# Mutating a minibinder against a DUF4279 protein

The target is a DUF4279 domain-containing protein from Rossellomorea aquimaris.

Target sequence: MNTEINVEFCIYGDELNPDEITRLLELQPSLSYRKDDFIRDNGLMKRLEGCWEINTGYAPSVDINDALSKMKEILDEKTEKILQIKRTNTFDCKMTIVIKIYNNNVPGMYFSPSTLSFIVNDLEAEMDICTYVM

Starting minibinder: MSKLKFIPENFDITVNGKDVDVESTESSDSVEYTIPGTDIKITSDKNGNRQKLTFSAKDDLKIVPKQ

Predicted complex (target, then binder):
């Protein structure tokens, strides 16, 4: 197994209607749910807020920019609409880089100013890095 | 699966091509790493595998594991 990277972009908020976001952005989400939906493996646990997420899926890579550039291609022409949705509804946006590390092959990470600007300025998104040693 | 904690001592960190100092402030739940002279902040959860990166996009950032 080789180190894998998945990049996730999520819009979340209490009143989030995923079908409406799909319609407005003309993008099918990889994952979506509403506040109070049951988490499928636990019939007593409910989602604390709604979520609309698109992700690149896990792919072998040791360069985060492989997945980030795919995400940028997906979202690039949608940024103005995403900001409108975010601001009109007081939703939050988050970009998460998820890394599954195999054989101690920890990736190097390079963040160019243009990549960072796309995330913080064009999307007004928070950024998380989440790592798992497999 | 085990959790990888981001510990700056295990990485070579550069900003705009230059090696940088990393300062830390520890609390009960997290460690906050800052890079003097920049707006860059990394907040690492003690009880998780998640790090939050905060930035203004004025500078690049490179994080490479030490050999």
């Amino acid at each position: 197994m080789n180190t894998e990277i998945n990049v996730e972009f999520c819009i979340y908020g209490d009143e989030l209607n995923p079908d409406e976001i799909t319609r407005l952005l003309e993008l099918q989400p990889s994952l979506s749910y509403r506040k109070d939906d049951f988490i499928r493996d636990n019939g007593l646990m409910k989602r604390l807020e709604g979520c609309w997420e698109i992700n690149t899926g896990y792919a072998p890579s040791v360069d985060i920019n492989d997945a980030l550039s795919k995400m940028k291609e997906i979202l690039d022409e949608k940024t103005e609409k995403i900001l409108q949705i975010k601001r009109t509804n007081t939703f939050d946006c988050k970009m998460t880089i998820v890394i599954k590390i195999y054989n101690n092959n920890v990736p190097g990470m390079y963040f160019s100013p243009s990549t960072l600007s796309f995330i913080v300025n064009d999307l007004e998104a928070e950024m998380d890095i989440c790592t798992y040693v497999m | 699966m085990s959790k990888l904690k981001f510990i700056p001592e295990n990485f070579d960190i550069t900003v705009n091509g230059k090696d940088v100092d990393v300062e830390s402030t520890e609390s009960s739940d997290s460690v906050e790493y800052t890079i003097p002279g920049t707006d860059i902040k990394i907040t690492s959860d003690k009880n998780g595998n998640r790090q939050k990166l905060t930035f203004s996009a004025k500078d690049d950032l490179k994080i490479v594991p030490k050999q």

All structures and binding effects here come from computer prediction, not laboratory measurement.

## A57→S

Binder loop residue A57 rests against L116 and S117 on a target helix. Is the A57→S variant worth pursuing? No, it is predicted to bind far worse, so the starting design remains the current lead. No reliable complex emerges, perhaps because serine's hydroxyl is poorly accommodated beside the target's greasy L116.

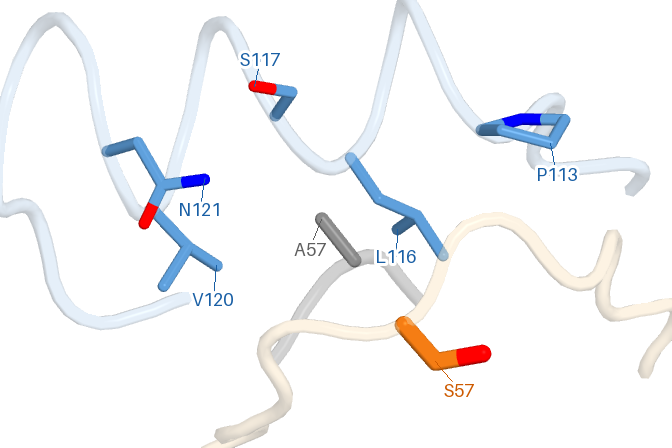
Binder A57→S near target L116 and S117, with the old side chain gray, the new one orange and target residues blue. Here and below, any dashes link polar atoms that lie close in one sampled model; the description keeps to bonds found in a majority of the models.

## S2→K/I42→A/Q51→I/D60→S

Binder S2 and Q51 form backbone hydrogen bonds with target V133 and I129, respectively. Binder D60 hydrogen-bonds to target Y110 and touches P113, while the binder's I42 has no consistent contact. Keep or cut? Cut; predicted binding worsens sharply. The variant has no dependable placement, and the blame cannot be divided among its mutations.

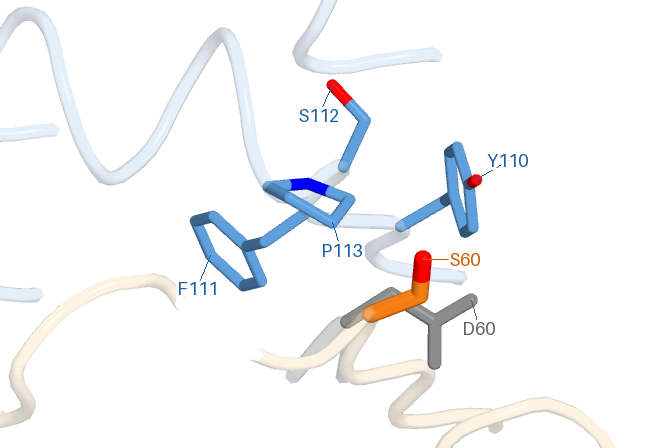
Binder D60→S beside target Y110 and P113.

## I7→L/F55→P/D59→Y/K62→F

In the binder's loops, I7 makes no steady contact, F55 covers target L116, I119, V120 and M127, and D59 grazes target P113 and L116. Binder strand residue K62 leans on target Y110. Good or bad for predicted binding? Good, and this variant becomes the current lead.

The binder's F62 now spans target G108, M109 and Y110, while P55 keeps the old hydrophobic contacts except I119. Binder Y59 only brushes the target, and L7 still has no regular partner. The broader aromatic contact at 62 may help, but no mutation is tested alone.

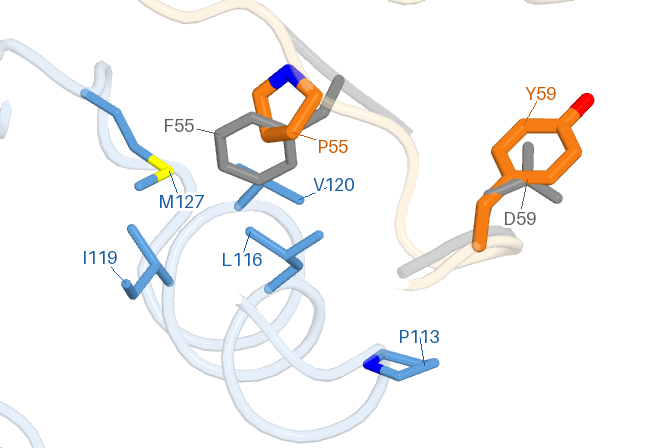
Binder F55→P and D59→Y near target P113, L116, I119, V120 and M127.

## D60→E

From its loop, binder D60 hydrogen-bonds to target Y110 and lies against both that tyrosine and P113. Is predicted binding better after D60→E? No, it's worse, and aspartate stays. Glutamate keeps those contacts, though binder N49 loses touch with target Y132. The longer side chain may fit less comfortably, but the local contacts don't show why.

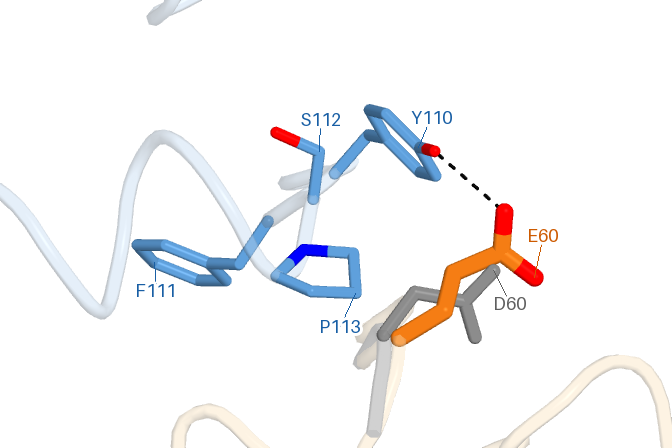
Binder D60→E beside target Y110 and P113.

## I63→A

Binder strand residue I63 meets target M109 with both a backbone hydrogen bond and its side chain. Is I63→A worth pursuing? Yes, it is predicted to bind better and joins the current lead.

Alanine keeps the hydrogen bond and gives up the side-chain contact. Binder F11 now reaches target M109, while binder N49 loses contact with target Y132. Trimming the isoleucine plausibly makes room for the phenylalanine to settle against the methionine.

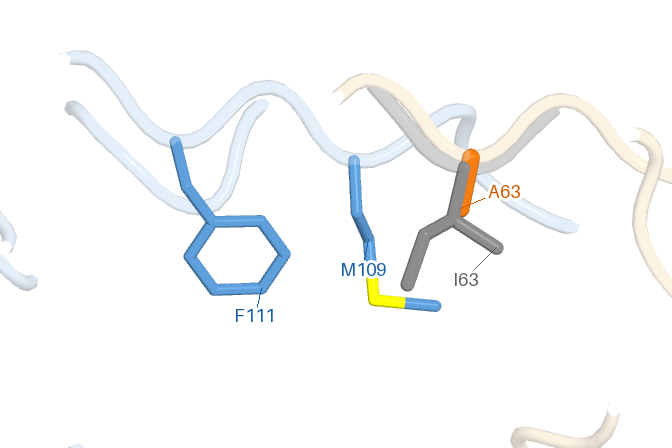
Binder I63→A next to target M109 and F111.

## L61→W

On the same binder strand, L61 pairs its backbone with target F111 and nestles against the ring. What's the call on L61→W? Cut; modelled binding falls steeply.

Tryptophan keeps both interactions, and binder N49 gains a backbone bond to target T131. However, binder F11 leaves target M109, and binder K52 loses its salt bridge to target E126. The bulky ring probably nudges the wider interface out of place.

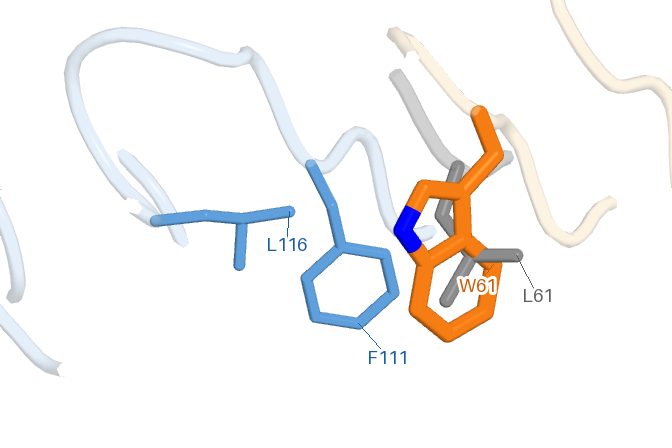
Binder L61→W near target F111 and L116.

## R50→I/Q51→P/L53→T/A63→L

Binder R50 forms a salt bridge with target D128, hydrogen-bonds to T96 and touches C130, despite the like-charged K94 nearby. Binder Q51, L53 and A63 pair backbones with target I129, M127 and M109, respectively, and L53 also contacts target F111, M127 and I129.

Good or bad for binding? Very bad, by prediction, so the current lead stands. No credible complex forms. Possible causes include the missing positive charge and the proline, which lacks the backbone NH used in strand pairing.

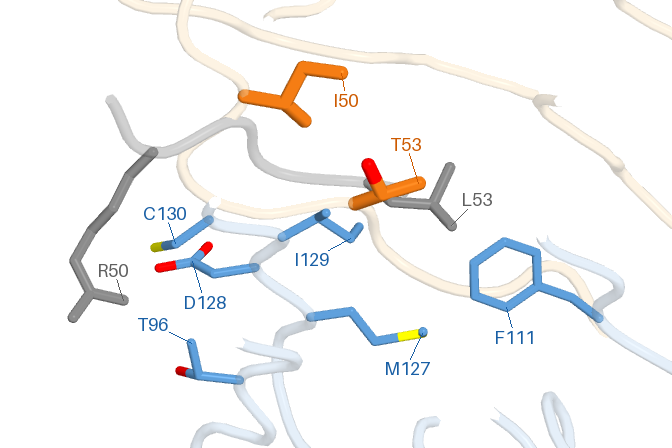
Binder R50→I and L53→T near target F111, M127, D128 and I129, with the variant laid onto the earlier design's pose.

## S2→E/R50→I/D60→S/F62→Y

Binder S2 now only skims target V133. Binder R50 holds target D128, D60 bonds to target Y110, and F62 lies across target G108 to Y110. Is binding expected to improve? No, it's much worse, and the variant is dropped. Its position on the target is unresolved. Losing the arginine and aspartate could matter, and tyrosine cannot be judged separately.

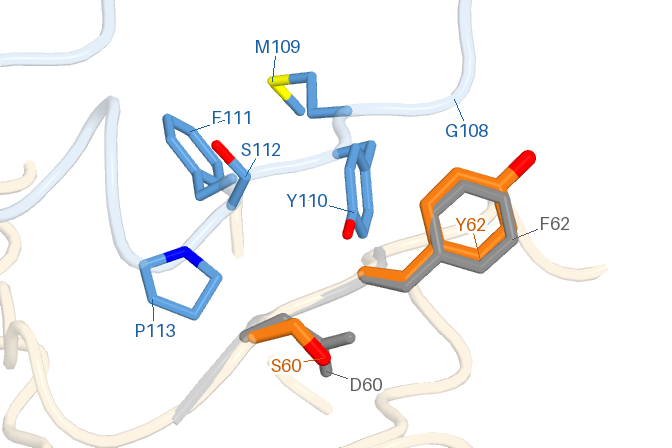
Binder D60→S and F62→Y near target G108, M109, Y110 and P113.

## D60→N

Binder D60 presents a negative charge to target Y110, next to P113. Is its neutral counterpart, asparagine, worth pursuing? No, it is predicted to bind far worse and is set aside. The local contacts survive, hydrogen bond included, while binder L53 loses target I129. Together with the glutamate result, this suggests that both charge and length matter.

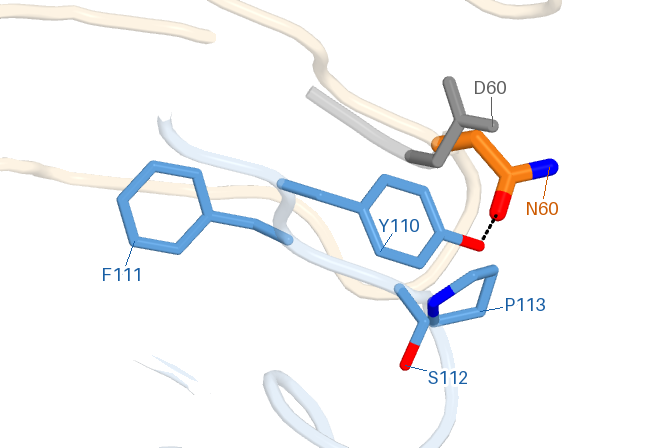
Binder D60→N beside target Y110 and P113.

## K3→M

Binder K3, in the N-terminal loop, has no lasting target contact. Keep or cut K3→M? Cut; computed binding worsens. Methionine finds no partner either, while binder L53 loses target I129 and binder F62 loses target G108. The contacts leave this apparently indirect effect unexplained.

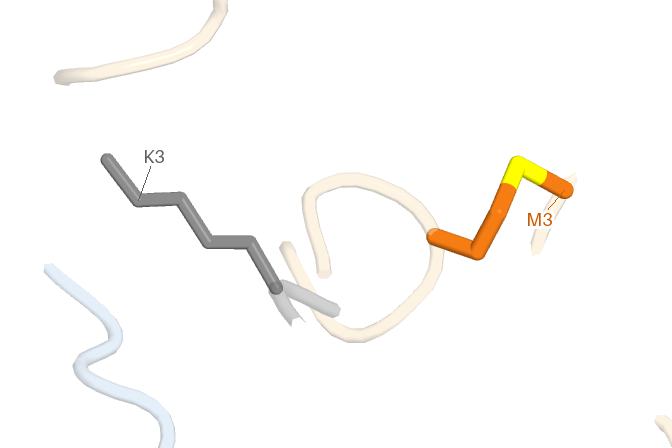
Binder K3→M, with the old binder laid onto the new pose and no target residue close enough to draw.

## F6→D/A57→F/L61→F/A63→W

Binder F6 touches target M109 and I129, and binder A57 meets target L116 and S117. Binder L61 and A63 pair with target F111 and M109. Good or bad for predicted binding? Very bad, and none is kept. The variant has no convincing placement. A charge against hydrophobic residues, or crowding by the new rings, could be responsible.

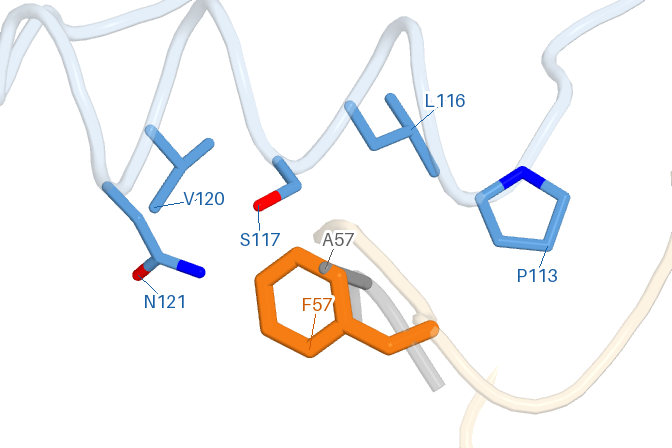
Binder A57→F near target P113, L116, S117 and V120.

## Q51→I

Binder strand residue Q51 engages target I129 backbone to backbone. Is predicted binding better after Q51→I? No, it's far worse, so glutamine stays.

Isoleucine touches target M127 and I129, and its backbone bonds to M127 instead. Binder L53 loses target M127 and F111 and moves to V120, while binder Y59 settles against target L116. The strand appears to slip out of register, perhaps drawn by the new hydrophobic side chain.

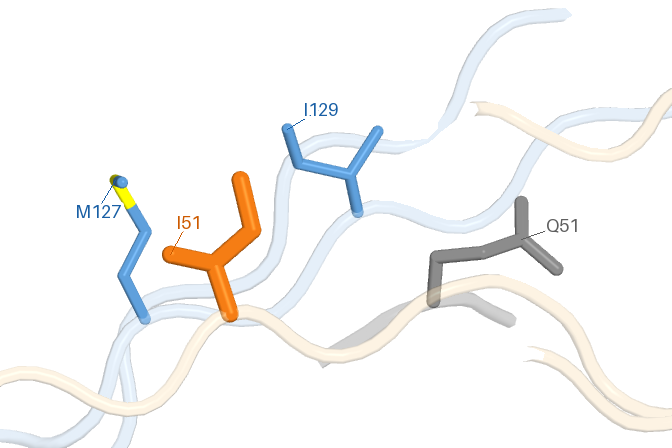
Binder Q51→I near target M127 and I129, with the old binder laid onto the new pose.

## S2→E/F11→L/N49→I/L53→F

Binder S2 brushes target V133, F11 touches target V106 and M109, and N49 hydrogen-bonds to the backbone of target T131. Binder L53 sits among target F111, M127 and I129. Is this variant worth pursuing? No, it is expected to bind far worse. No trustworthy complex results, possibly because phenylalanine overfills leucine's space or isoleucine lacks asparagine's polar group.

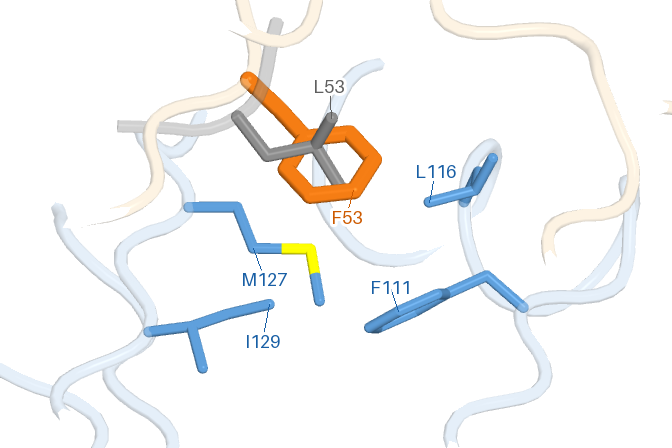
Binder L53→F among target F111, L116, M127 and I129.

## S44→I

Binder S44 lies on a strand with no regular target contact. Keep or cut S44→I? Cut; predicted binding drops heavily, and the binder has no well-defined position. Interface contacts offer no explanation, though the larger side chain might disturb the binder's own fold.

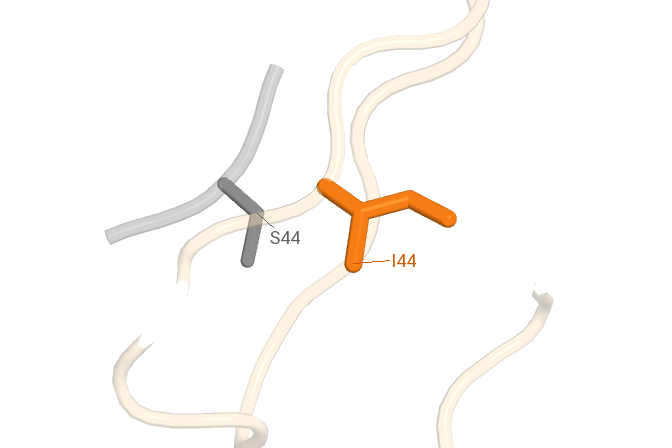
Binder S44→I, with no target residue close enough to draw.

## R50→M

Binder R50 reaches from a loop to target D128, T96 and C130. Good or bad for binding: R50→M? Very bad in the prediction, so arginine stays. No reliable complex is found. Methionine is long and flexible but cannot replace the salt bridge or hydrogen bond, which suggests that arginine's charged tip is what counts.

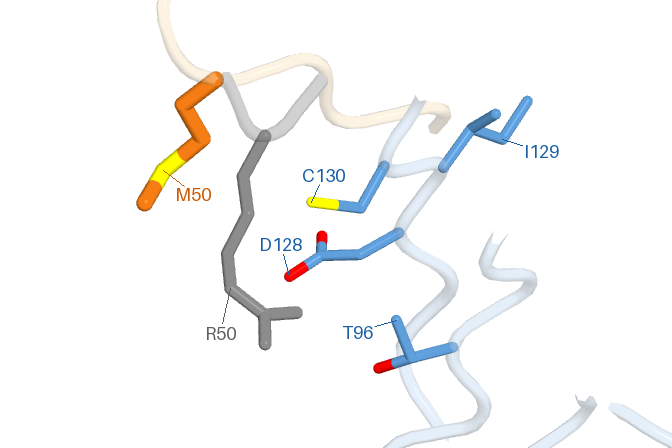
Binder R50→M near target T96, D128 and C130.

## F6→L/N49→I/R50→L/A63→I

Binder F6 contacts target M109 and I129, while N49 bonds to target T131, R50 to target D128 and T96, and A63 to target M109. Is modelled binding better with these mutations? No, it's much worse, and the current lead holds.

Binder L6 loses steady contact, I49 trades its hydrogen bond for contact with target Y132, and L50 merely grazes target I129 and C130. Binder I63 regains target M109 as binder F11 loses it, supporting the idea that they compete. The lost polar bonds probably hurt too.

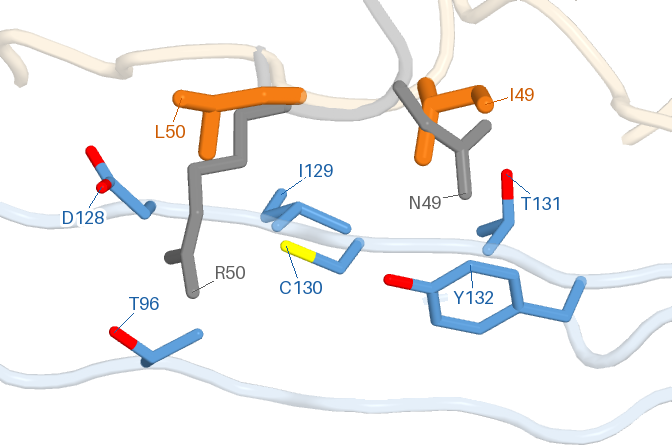
Binder R50→L and N49→I near target T96, D128, C130, T131 and Y132.

## L4→K/F11→L/N49→I/R50→I

Binder L4 lies against target I101, V106 and V133 and bonds through its backbone to T131. Binder F11 covers target V106 and M109, while N49 and R50 hold target T131 and D128. Is the variant worth pursuing? No, its predicted binding is far weaker, with no dependable placement. It brings a charge to a greasy patch and removes polar anchors, either of which could suffice.

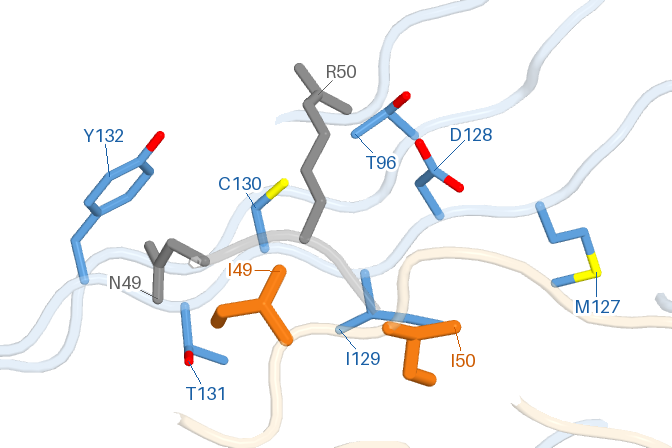
Binder R50→I and N49→I near target T96, D128, T131 and Y132, with the variant laid onto the earlier design's pose.

## R50→E/L61→F/A63→G/P65→I

Binder R50 pairs with target D128. Along a binder strand, L61 meets target F111, A63 meets target M109, and P65 rests on target V106 and P107. Keep or cut? Cut; computed binding worsens greatly, and no convincing complex appears. Glutamate likely repels the target's D128, while glycine may loosen the strand, but their effects cannot be separated.

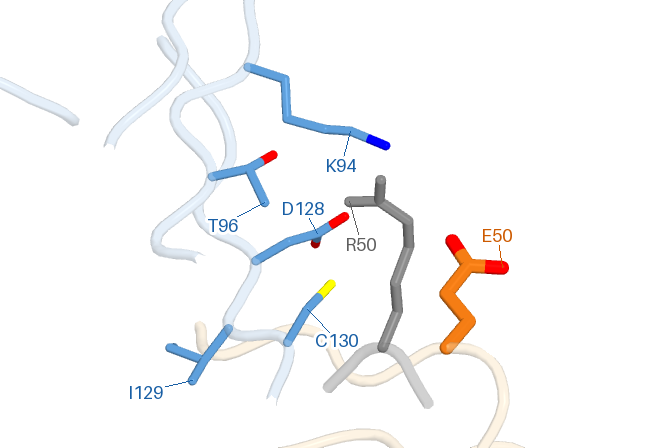
Binder R50→E near target K94, T96 and D128, with the variant laid onto the earlier design's pose.

## What this target wants from a binder

The best design carries I7→L/F55→P/D59→Y/K62→F/I63→A. It has a confidently modelled interface and is predicted to bind far better than the start.

Its sequence: MSKLKFLPENFDITVNGKDVDVESTESSDSVEYTIPGTDIKITSDKNGNRQKLTPSAKYDLFAVPKQ

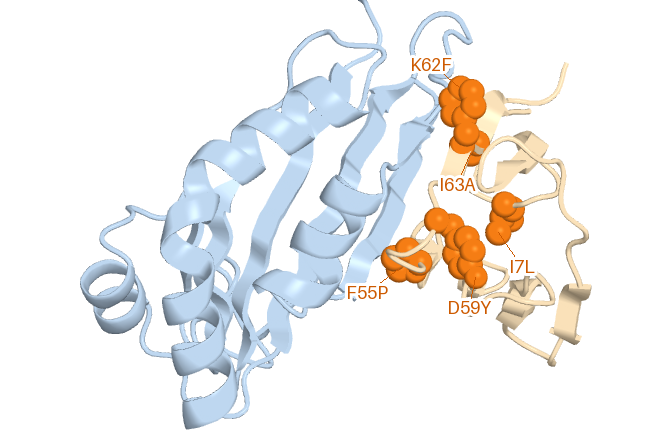
The final complex, with the target pale blue, the binder pale orange and side chains that differ from the start as orange spheres.

The predictions favor two binder strands held in register: Q51 and L53 pairing with target I129 and M127, and L61 and A63 with target F111 and M109. Hydrophobic binder side chains at 4, 6, 11, 53, 55, 61, 62 and 65 cover the surrounding surface, although most are not tested individually.

Among polar residues, the predictions favor binder arginine at 50 for target D128 and T96, and aspartate at 60 for target Y110. Binder N49 and K52 add bonds to target T131 and E126. Alanine suits binder position 57, beside the target helix, and 63, where it seems to leave room for the binder's F11.

They argue against tryptophan at binder position 61, isoleucine at 51, serine at 57, and removing the charge at 50 or 60. Even binder K3 and S44, which lack steady target contacts, fare worse with the hydrophobic replacements tried.